Target, an integrase from Streptomyces (possibly one domain of it): MSPGERSERTRNGYAKDWAVWSAFCAETGLPLSAVTSSSLVRFVEWLWTQPGWTDGTRTAPSTIDRRLAGTVVTARTEHGVTVERNVARDARRRLRQLVEQMEDSAETRGRGPWPW
Starting binder, a 68-residue minibinder: NEEIEKALSDFIVFSIFILKRILRVLRRNGGSSGEARRRIRRYLRVFYDYFQFVLKRLIEILARERRQ

Computed backbone of the complex, before any changes:
């Protein structure tokens, strides 16, 4: 894949990420510039519990991770927002916790003996 | 053109997502509070901004195809 194509695809993906962030801000009343550690944690929790971009489907953890990256990069590069270094660290930790909780719940229910 | 189809598909999906959010605000608040109106305006701005991005993207794709 050429550098130009990768850059264009990345920017298109970031635009989708920013649109989802903007919807979160519209729902919660946060200004678009409120890209902080705590707001990003809330964003992860919102994404985890909401239907994703596609109605009726859950947002995959890898998509949530991309939403975090796209929001931070877009805020910094397109909107001139001062975004702290490692601002998404707590949000990514929260995402890992949610994934682990989901995996623990699946493991507890067990693979169980399948009759077939 | 796969790029055009994907851009339009993403836009349609996002539009439905936003409309469902607006409907939820109208149902929960009865649609008449100042808070509800402000939230709806925010959703409409979100929709408008993404729509503009999609239009710009489509124009760029079509311009690139004409050069070929």
């Amino acid at each position: 894949m050429s550098p130009g194509e990768r850059s264009e695809r990345t920017r298109n993906g970031y635009a989708k990420d920013w649109a989802v962030w903007s919807a979160f801000c519209a729902e919660t009343g946060l200004p678009l510039s409120a890209v902080t550690s705590s707001s990003l944690v809330r964003f992860v929790e919102w994404l985890w519990t909401q239907p994703g971009w596609t109605d009726g489907t859950r947002t995959a953890p890898s998509t949530i991770d991309r939403r975090l990256a796209g929001t931070v990069v877009t805020a910094r590069t397109e909107h001139g927002v001062t975004v702290e270094r490692n601002v998404a660290r707590d949000a990514r930790r929260r995402l890992r916790q949610l994934v682990e909780q989901m995996e623990d719940s699946a493991e507890t229910r067990g693979r169980g003996p399948w009759p077939w | 053109n796969e790029e055009i189809e994907k851009a339009l598909s993403d836009f349609i999906v996002f539009s439905i997502f936003i409309l469902k959010r607006i409907l939820r605000v109208l149902r929960r608040n009865g649609g008449s509070s100042g808070e509800a109106r402000r939230r709806i305006r925010r959703y409409l701005r979100v929709f408008y901004d993404y729509f503009q991005f999609v239009l710009k993207r489509l124009i760029e794709i079509l311009a690139r195809e004409r050069r070929q």

Integrases cut and rejoin DNA at specific sites. The patch considered here was mostly helical, with E8, R11, N12, A15, K16, A19, V20, S22, A23, A26, E27, W46 and T49 on helices and G29, Q50, P51, G52 and W53 in loops. It mixed small alanines, two exposed tryptophans and a few charges: acidic E8 and E27, basic R11 and K16.

The binder was a pair of helices joined by a loop. In the starting model, helix 1 set D10 against the target's K16, V13 and F14 against W53, F17 against W46, and R21 and R24 near E27. Helix 2 placed R42, Y43 and V46 along A23, A26 and their neighbors, Y50 over K16 and A19, F53 against N12 and A15, and R57 and R64 near E8. Every structure and every outcome below was computed, not measured at the bench, so whether any of these designs really binds is unknown. Each variant was built on the incumbent, the best design up to that point.

The first variant carried R21L, on helix 1. R21 had formed a salt bridge with the target's E27 and a hydrogen bond to Q50. The verdict, as a prediction: stabilizing for binding, so R21L became part of the incumbent. L21 now lay against the target's W46, while the binder's F17 reached V20 and Q50 and its R24 picked up a hydrogen bond to Q50. Probably a greasy side chain simply suited the tryptophan better than a charged one, and R24 was still there to pair with E27.

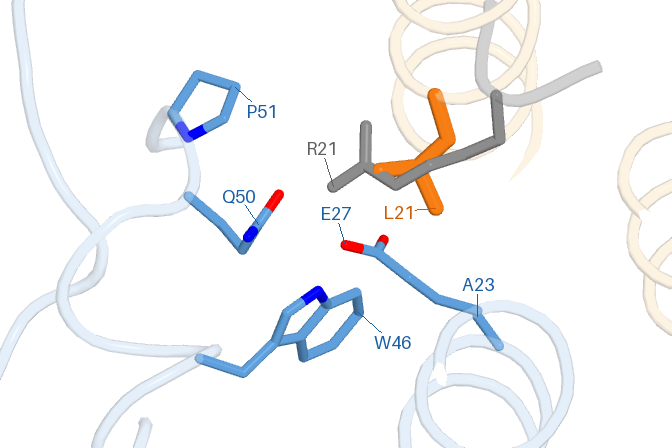
Close-up of R21L beside the target's A23, E27, W46, Q50 and P51, with the old side chain in gray, the new one in orange and the target's residues in blue. Dashes in these pictures mark polar contacts in a single prediction; the text goes by what most predictions agree on, which may be fewer bonds.

Next came F17D + R24M + F53Y + R57S. On helix 1, F17 had been in contact with V20, W46 and Q50 of the target, and R24 had bonded to E27 and Q50. On helix 2, F53 had rested on N12 and A15, and R57 on N12. My read on this set: probably a large loss in affinity, going by the prediction, and the incumbent stood. The model gave no placement of the binder that could be trusted, so there were no new contacts to interpret. An acidic residue in place of F17, amid greasy surface, is a plausible contributor, but the four mutations can't be separated here.

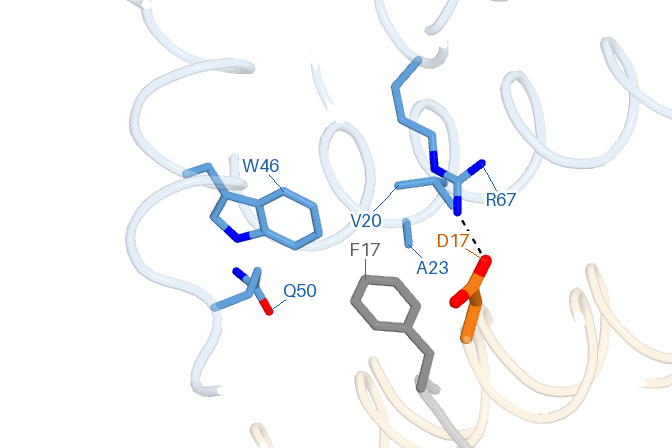
Close-up of F17D with the target's V20, A23, W46, Q50 and R67.

The variant after that was K20D, on helix 1. K20 had leaned on the target's P51 and formed a salt bridge with D55. Predicted effect on affinity: none expected, and the incumbent was kept. D20 made no lasting contact with the target, and two neighbors also lost something, F17 its touch on Q50 and R24 its salt bridge with E27. The contacts alone would have suggested a cost, so they don't explain the even result.

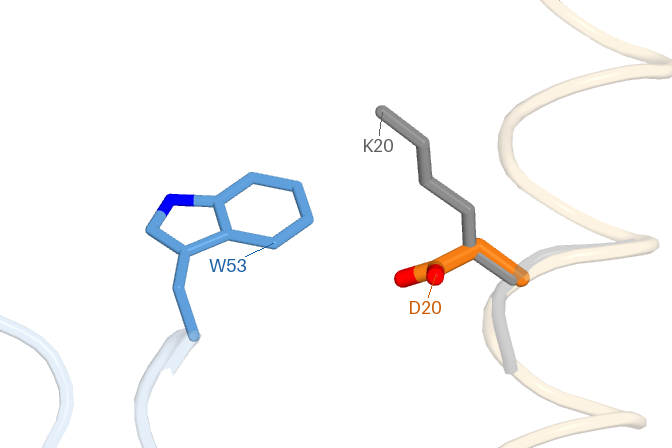
Close-up of K20D near the target's W53, with the old binder laid onto the new pose.

I18L + R24P + R39N + Y43F followed. I18 had made only slight contact with the target's A23, and R24 had held E27 and Q50. On helix 2, R39 had lain along E27, and Y43 had covered A26 and E27 with a hydrogen bond to E27. The short version: likely no change in predicted binding, so none of the four was carried forward. The binder shifted on the surface. L18 met A19 and V20, N39 touched A26, F43 moved onto S22 and A23, and P24 touched nothing reliably. Perhaps the new greasy contacts offset the lost polar ones, though the set can't show which mutation did what.

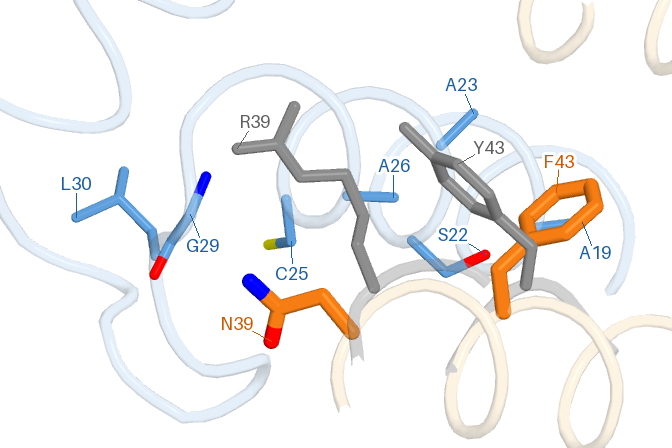
Close-up of Y43F and R39N with the target's A19, S22, A23, C25, A26, G29 and L30, the old binder laid onto the new pose.

V46A shortened a side chain on helix 2 that had sat against the target's S22 and A23. The verdict, again predicted: destabilizing for binding, by a plain margin, and V46 stayed. A46 kept S22 but no longer reached A23. Y50 gained A15, while F17 lost V20. The likely reason is size, since alanine has less greasy surface to offer than valine.

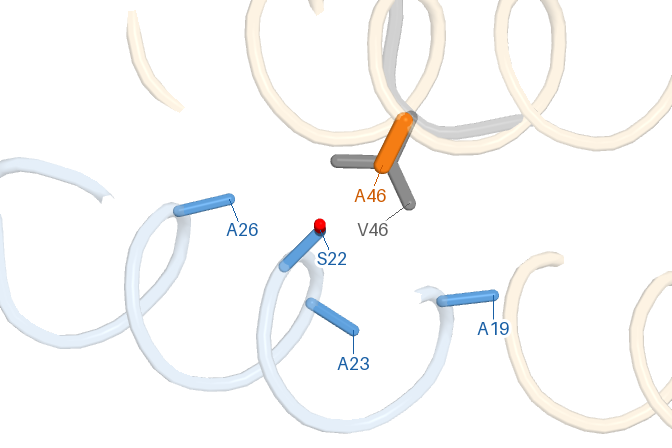
Close-up of V46A with the target's A19, S22, A23 and A26.

Another group was D10E + R24H + R42Q + E60S. D10 had paired with the target's K16, and R24 with E27 and Q50. R42's side chain had hydrogen-bonded to the backbone of A26, and E60 had sat near E8, a like charge. Here's my read: probably a large loss in affinity, as modelled, and the incumbent was unchanged. Once more no reliable placement came out, so no new contacts can be described. Three of the four mutations altered residues with favorable polar contacts, which may matter, but the group doesn't say which one did the damage.

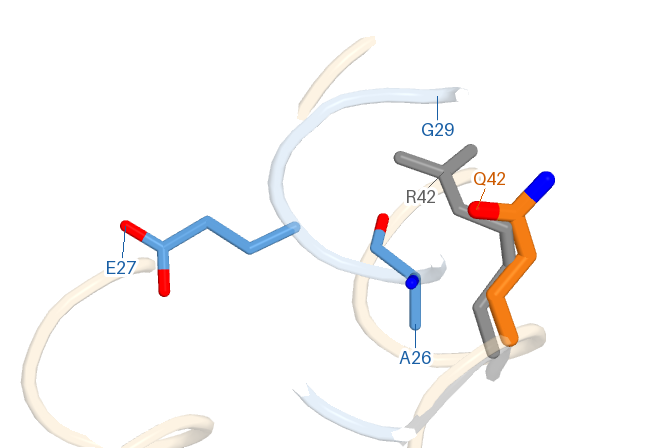
Close-up of R42Q with the target's A26, E27 and G29.

Then came F14Y + I16L + R24K + R39K. F14 had covered the target's A19 and V20, I16 had touched W53, R24 had bonded to E27 and Q50, and R39 had rested on E27. Predicted effect on affinity: detrimental, and strongly so, leaving the incumbent in place. The binder settled in a different pose. Y14 contacted W18, A19 and S22, with a hydrogen bond to S22. L16 lost steady contact, K24's side chain bonded to the backbone of P51 and G52, and K39 only grazed E27. With the whole pose changed, the loss can't be pinned on any one residue.

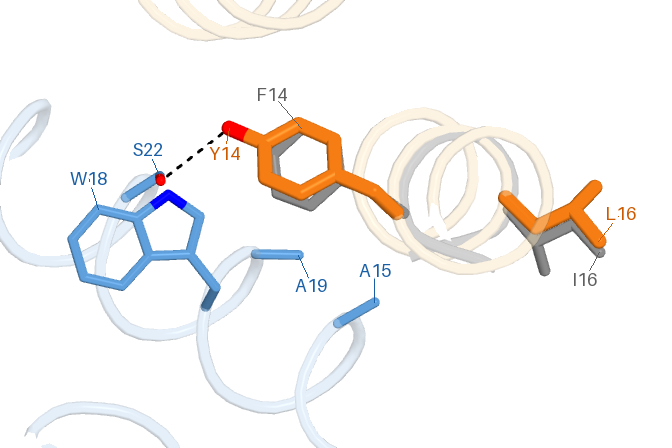
Close-up of F14Y and I16L with the target's A15, W18, A19 and S22, the old binder laid onto the new pose.

V13E put an acid on helix 1 where V13 had rested against the target's W53. The short version: likely better binding, in prediction, and V13E joined R21L in the incumbent. E13 kept its contact with W53 and added a salt bridge to K16, while R57 gained a hydrogen bond to N12. The simplest inference is charge, a negative side chain finding a positive one within reach.

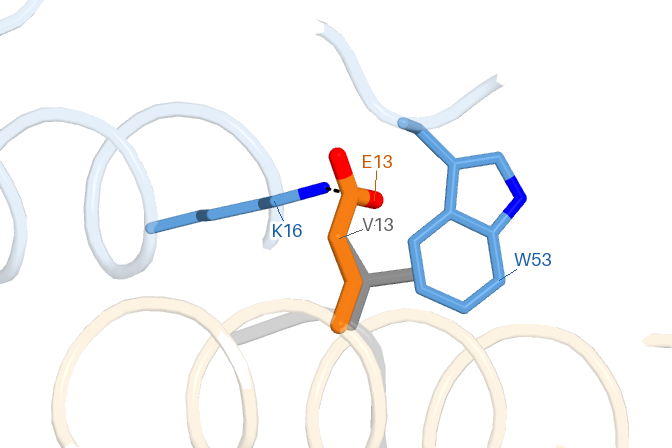
Close-up of V13E with the target's K16 and W53.

F17Y added a single hydroxyl group to a helix 1 side chain that had been packed against the target's W46 and Q50. The verdict, as computed: destabilizing for binding, and by a large margin, so F17 remained. Y17 still touched W46 and swapped Q50 for W53. Those contacts don't account for so big a drop. The added polarity in a greasy spot is a possible reason, no more.

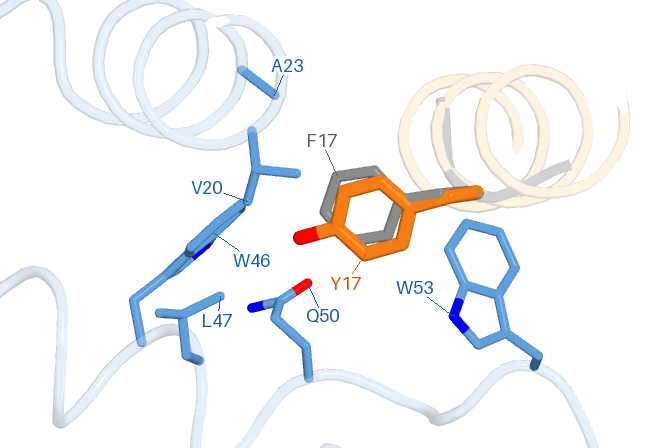
Close-up of F17Y with the target's V20, A23, W46, L47, Q50 and W53.

D10A removed the helix 1 acid that had both packed against the target's K16 and formed a salt bridge with it. My read: probably a loss in affinity, plain rather than dramatic in the prediction, and D10 was retained. A10 had little more than a passing touch on K16, and the binder's K6 ended up near R9, another positive charge. Losing the charge pair with K16 is the likely reason. E13's own bond to K16 evidently didn't make D10 dispensable.

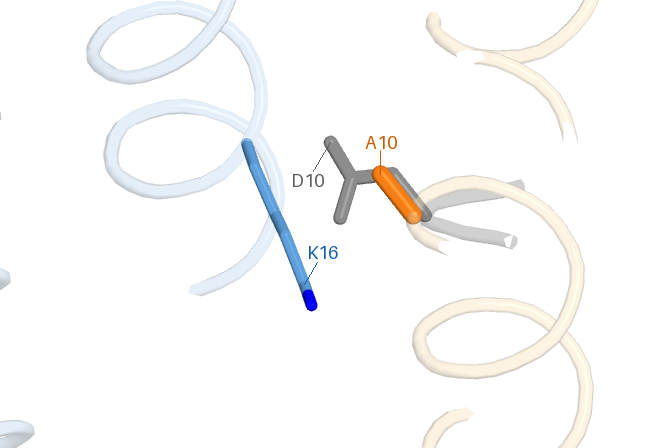
Close-up of D10A with the target's K16.

Y50H changed a helix 2 tyrosine that had lain on the target's A19. Predicted effect on affinity: detrimental, to a large degree, and Y50 was kept. H50 touched both A15 and A19, so local contact wasn't lost. Elsewhere, though, D10 let go of K16 and R57 no longer rested on E8. Histidine is smaller and more polar than tyrosine, which may make it a poorer cover for this alanine-lined surface.

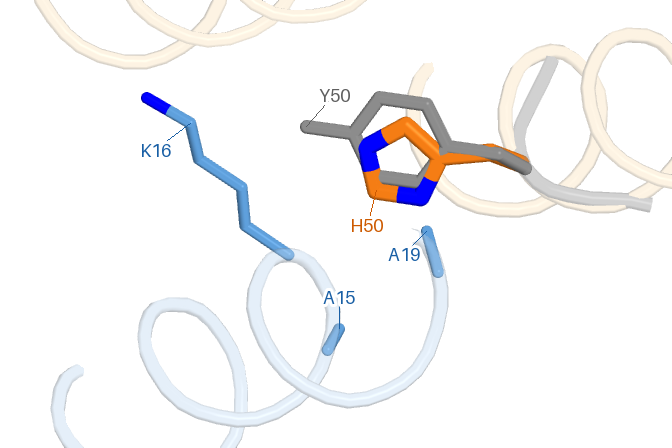
Close-up of Y50H with the target's A15, K16 and A19.

E13L revisited the helix 1 position where E13 had bridged to the target's K16 and rested on W53. The short version: likely no change in predicted binding, so E13 stayed in the incumbent. L13 kept W53 and gave up the salt bridge. F14 gained W53, F17 lost Q50 and R57 lost its packing on E8. Leucine is larger than the original valine, so extra greasy surface against the tryptophan may have made up for the missing charge pair.

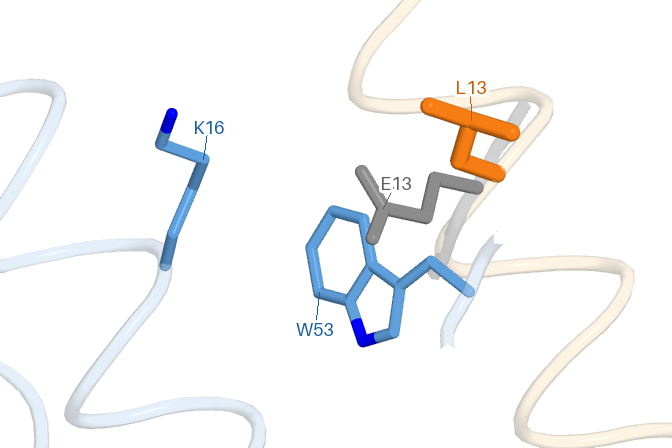
Close-up of E13L with the target's K16 and W53.

F17L + S32E + R39I + Y43L came as a set. F17 had packed against the target's W46 and Q50. S32, in the loop between the helices, had no steady contact, and R39 had only brushed A26 and E27. Y43 had covered A26 and E27 and hydrogen-bonded to E27. The verdict, predicted like the rest: stabilizing for binding, and all four mutations were carried forward. L17 now met V20, I39 lay against E27, and L43 sat on A23 and A26. E32 still touched nothing reliably. R28 formed a salt bridge with E27 and K20 reached P51, while R57 lost its bonds to E8 and N12. Greasy side chains of moderate size probably matched the small nonpolar residues here, but the credit belongs to the set.

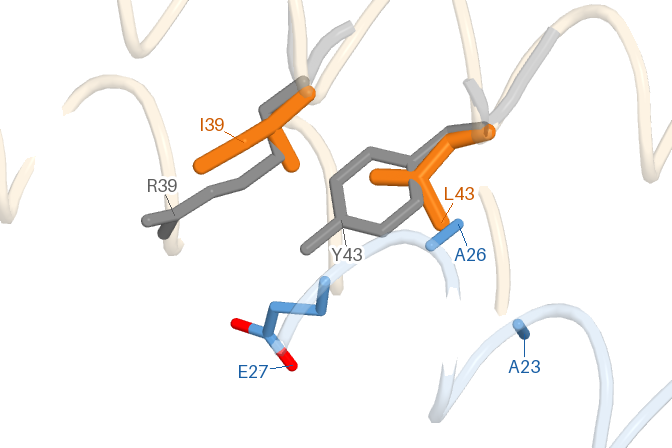
Close-up of Y43L and R39I with the target's A23, A26 and E27.

R42I replaced a helix 2 arginine that had packed on the target's A26 while its side chain hydrogen-bonded to that residue's backbone. My read: probably a loss in affinity, and a large one by the prediction, so R42 stayed. I42 still rested on A26 but had no way to make the hydrogen bond. I39 also lost E27, V46 lost A23 and R64 lost its salt bridge with E8. The missing polar partner for the A26 backbone is the likely reason.

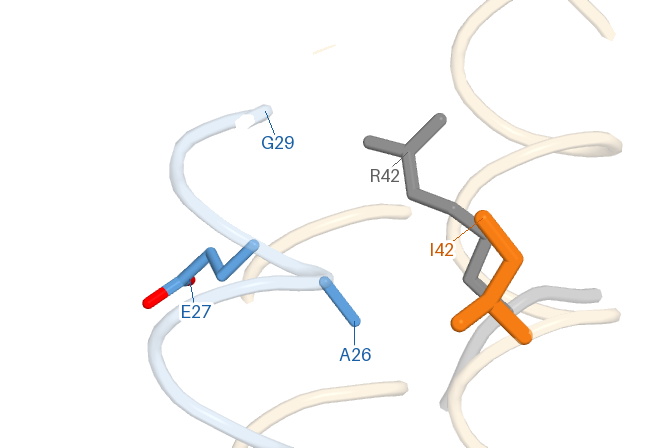
Close-up of R42I with the target's A26, E27 and G29.

R24Y took away a helix 1 arginine that had formed a salt bridge with the target's E27. Predicted effect on affinity: detrimental, again by a wide margin, and R24 was kept. Y24 packed on E27, but the pose shifted, and I39 and V46 lost their contacts with E27 and A23. The lost charge pair may not be the whole story, since R24P had been tolerated within its group. The bulk of the tyrosine ring may have been the greater problem.

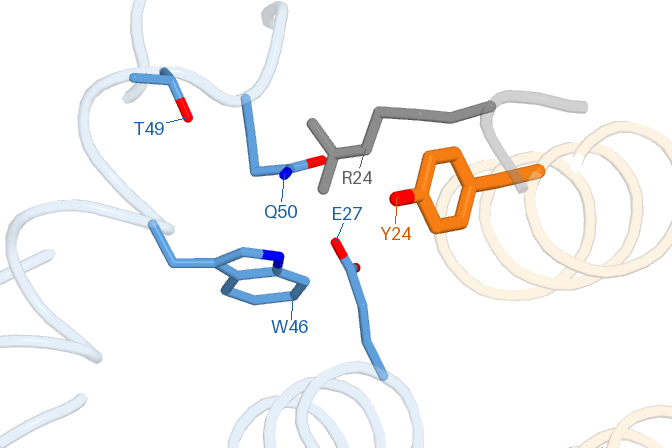
Close-up of R24Y with the target's E27, W46, T49 and Q50.

F53Y, on helix 2, altered a phenylalanine that had rested on the target's N12 and A15. The short version: likely no change in predicted binding, and F53 stayed. Y53 held both contacts and added a hydrogen bond to N12. The ring, common to both residues, probably does most of the work, with the hydroxyl neither helping nor hurting noticeably.

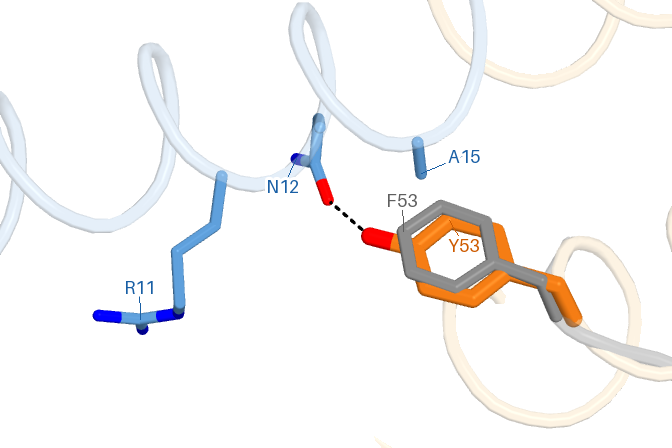
Close-up of F53Y with the target's R11, N12 and A15.

E13I + L17R + L21H + E60L changed three helix 1 positions and one on helix 2. E13 had bonded to the target's K16 and touched W53, L17 had met V20, L21 had covered W46, and E60 had sat near E8. The verdict from the model: strongly destabilizing for binding, so the incumbent held. I13 and L60 made no steady contact. R17 packed on W53 but came close to R67, a like charge, and H21 touched W46 and W53 with a hydrogen bond to E27. F14, I16 and K20 each lost a contact. Putting a positive charge near R67 may have hurt, though the group leaves that unproven.

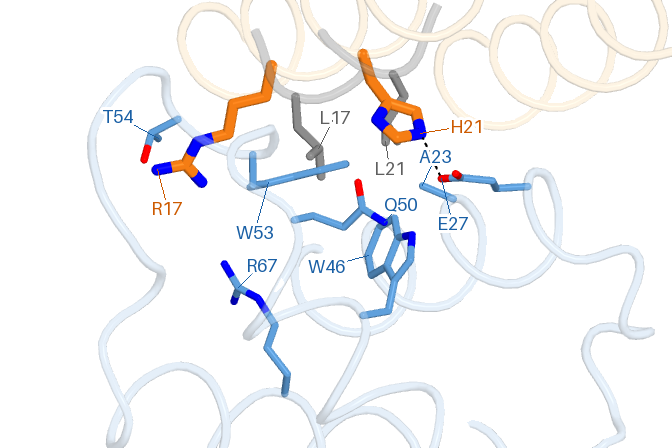
Close-up of L21H and L17R with the target's A23, E27, W46, Q50, W53, T54 and R67.

K20L + I39Y + V46K + R57H touched both helices. K20 had rested on the target's P51 and hydrogen-bonded to the backbone of G52, I39 had lain on E27, V46 on S22 and A23, and R57 on N12. My read: probably a large loss in affinity, as predicted, and the incumbent was unchanged. No trustworthy placement emerged, so nothing can be said about new contacts. A charged lysine where V46 had met A23 is a reasonable suspect, but only a suspect.

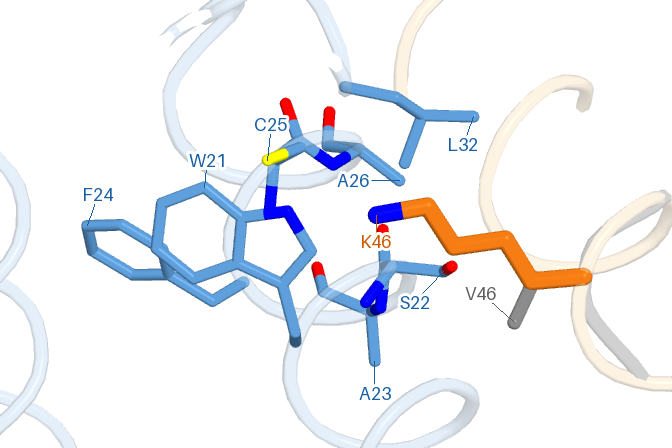
Close-up of V46K with the target's W21, S22, A23, F24, C25, A26 and L32, the variant laid onto the earlier design's pose.

The overall best was therefore the incumbent that carried R21L, V13E and the set F17L + S32E + R39I + Y43L. It was predicted to bind far better than the starting design, with a confidently modelled interface.

Final design: NEEIEKALSDFIEFSILILKLILRVLRRNGGESGEARRIIRRLLRVFYDYFQFVLKRLIEILARERRQ

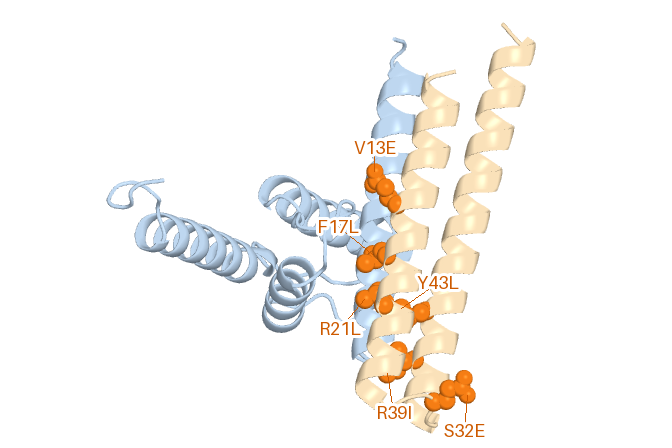
The whole final complex, with the target in pale blue, the binder in pale orange and the side chains that differ from the start shown as orange spheres.

What this target wants, as far as the predictions go, is a greasy face on both helices, framed by a few well-placed charges. On helix 1, they favor leucine at position 21 against W46, and a nonpolar side chain at 17 near V20 and W46. Tyrosine at 17 was costly by itself, and the groups with aspartate or arginine there also fared badly. On helix 2, they favor valine over alanine at 46, tyrosine over histidine at 50, and an aromatic ring at 53, where phenylalanine and tyrosine came out level. Leucine at 43 and isoleucine at 39 look promising against A23, A26 and E27, but they were only tested in company.

The charges should answer the target's own. An acid at 10 is favored for K16. Position 13 accepted either glutamate, which also reaches K16, or leucine, which leans on W53. R42 deserves protection for its hydrogen bond to the A26 backbone. R24 is best kept opposite E27 and certainly not swapped for tyrosine, although its salt bridge may not be essential. K20, at the edge, looked more forgiving when changed to aspartate in an earlier incumbent.

The things to avoid are polar or charged replacements in the greasy face, trimming side chains that fill it, and removing the partners of K16 and the A26 backbone. Positions 57 and 60, near N12 and E8, were altered only within groups that did poorly, so their own contributions remain open.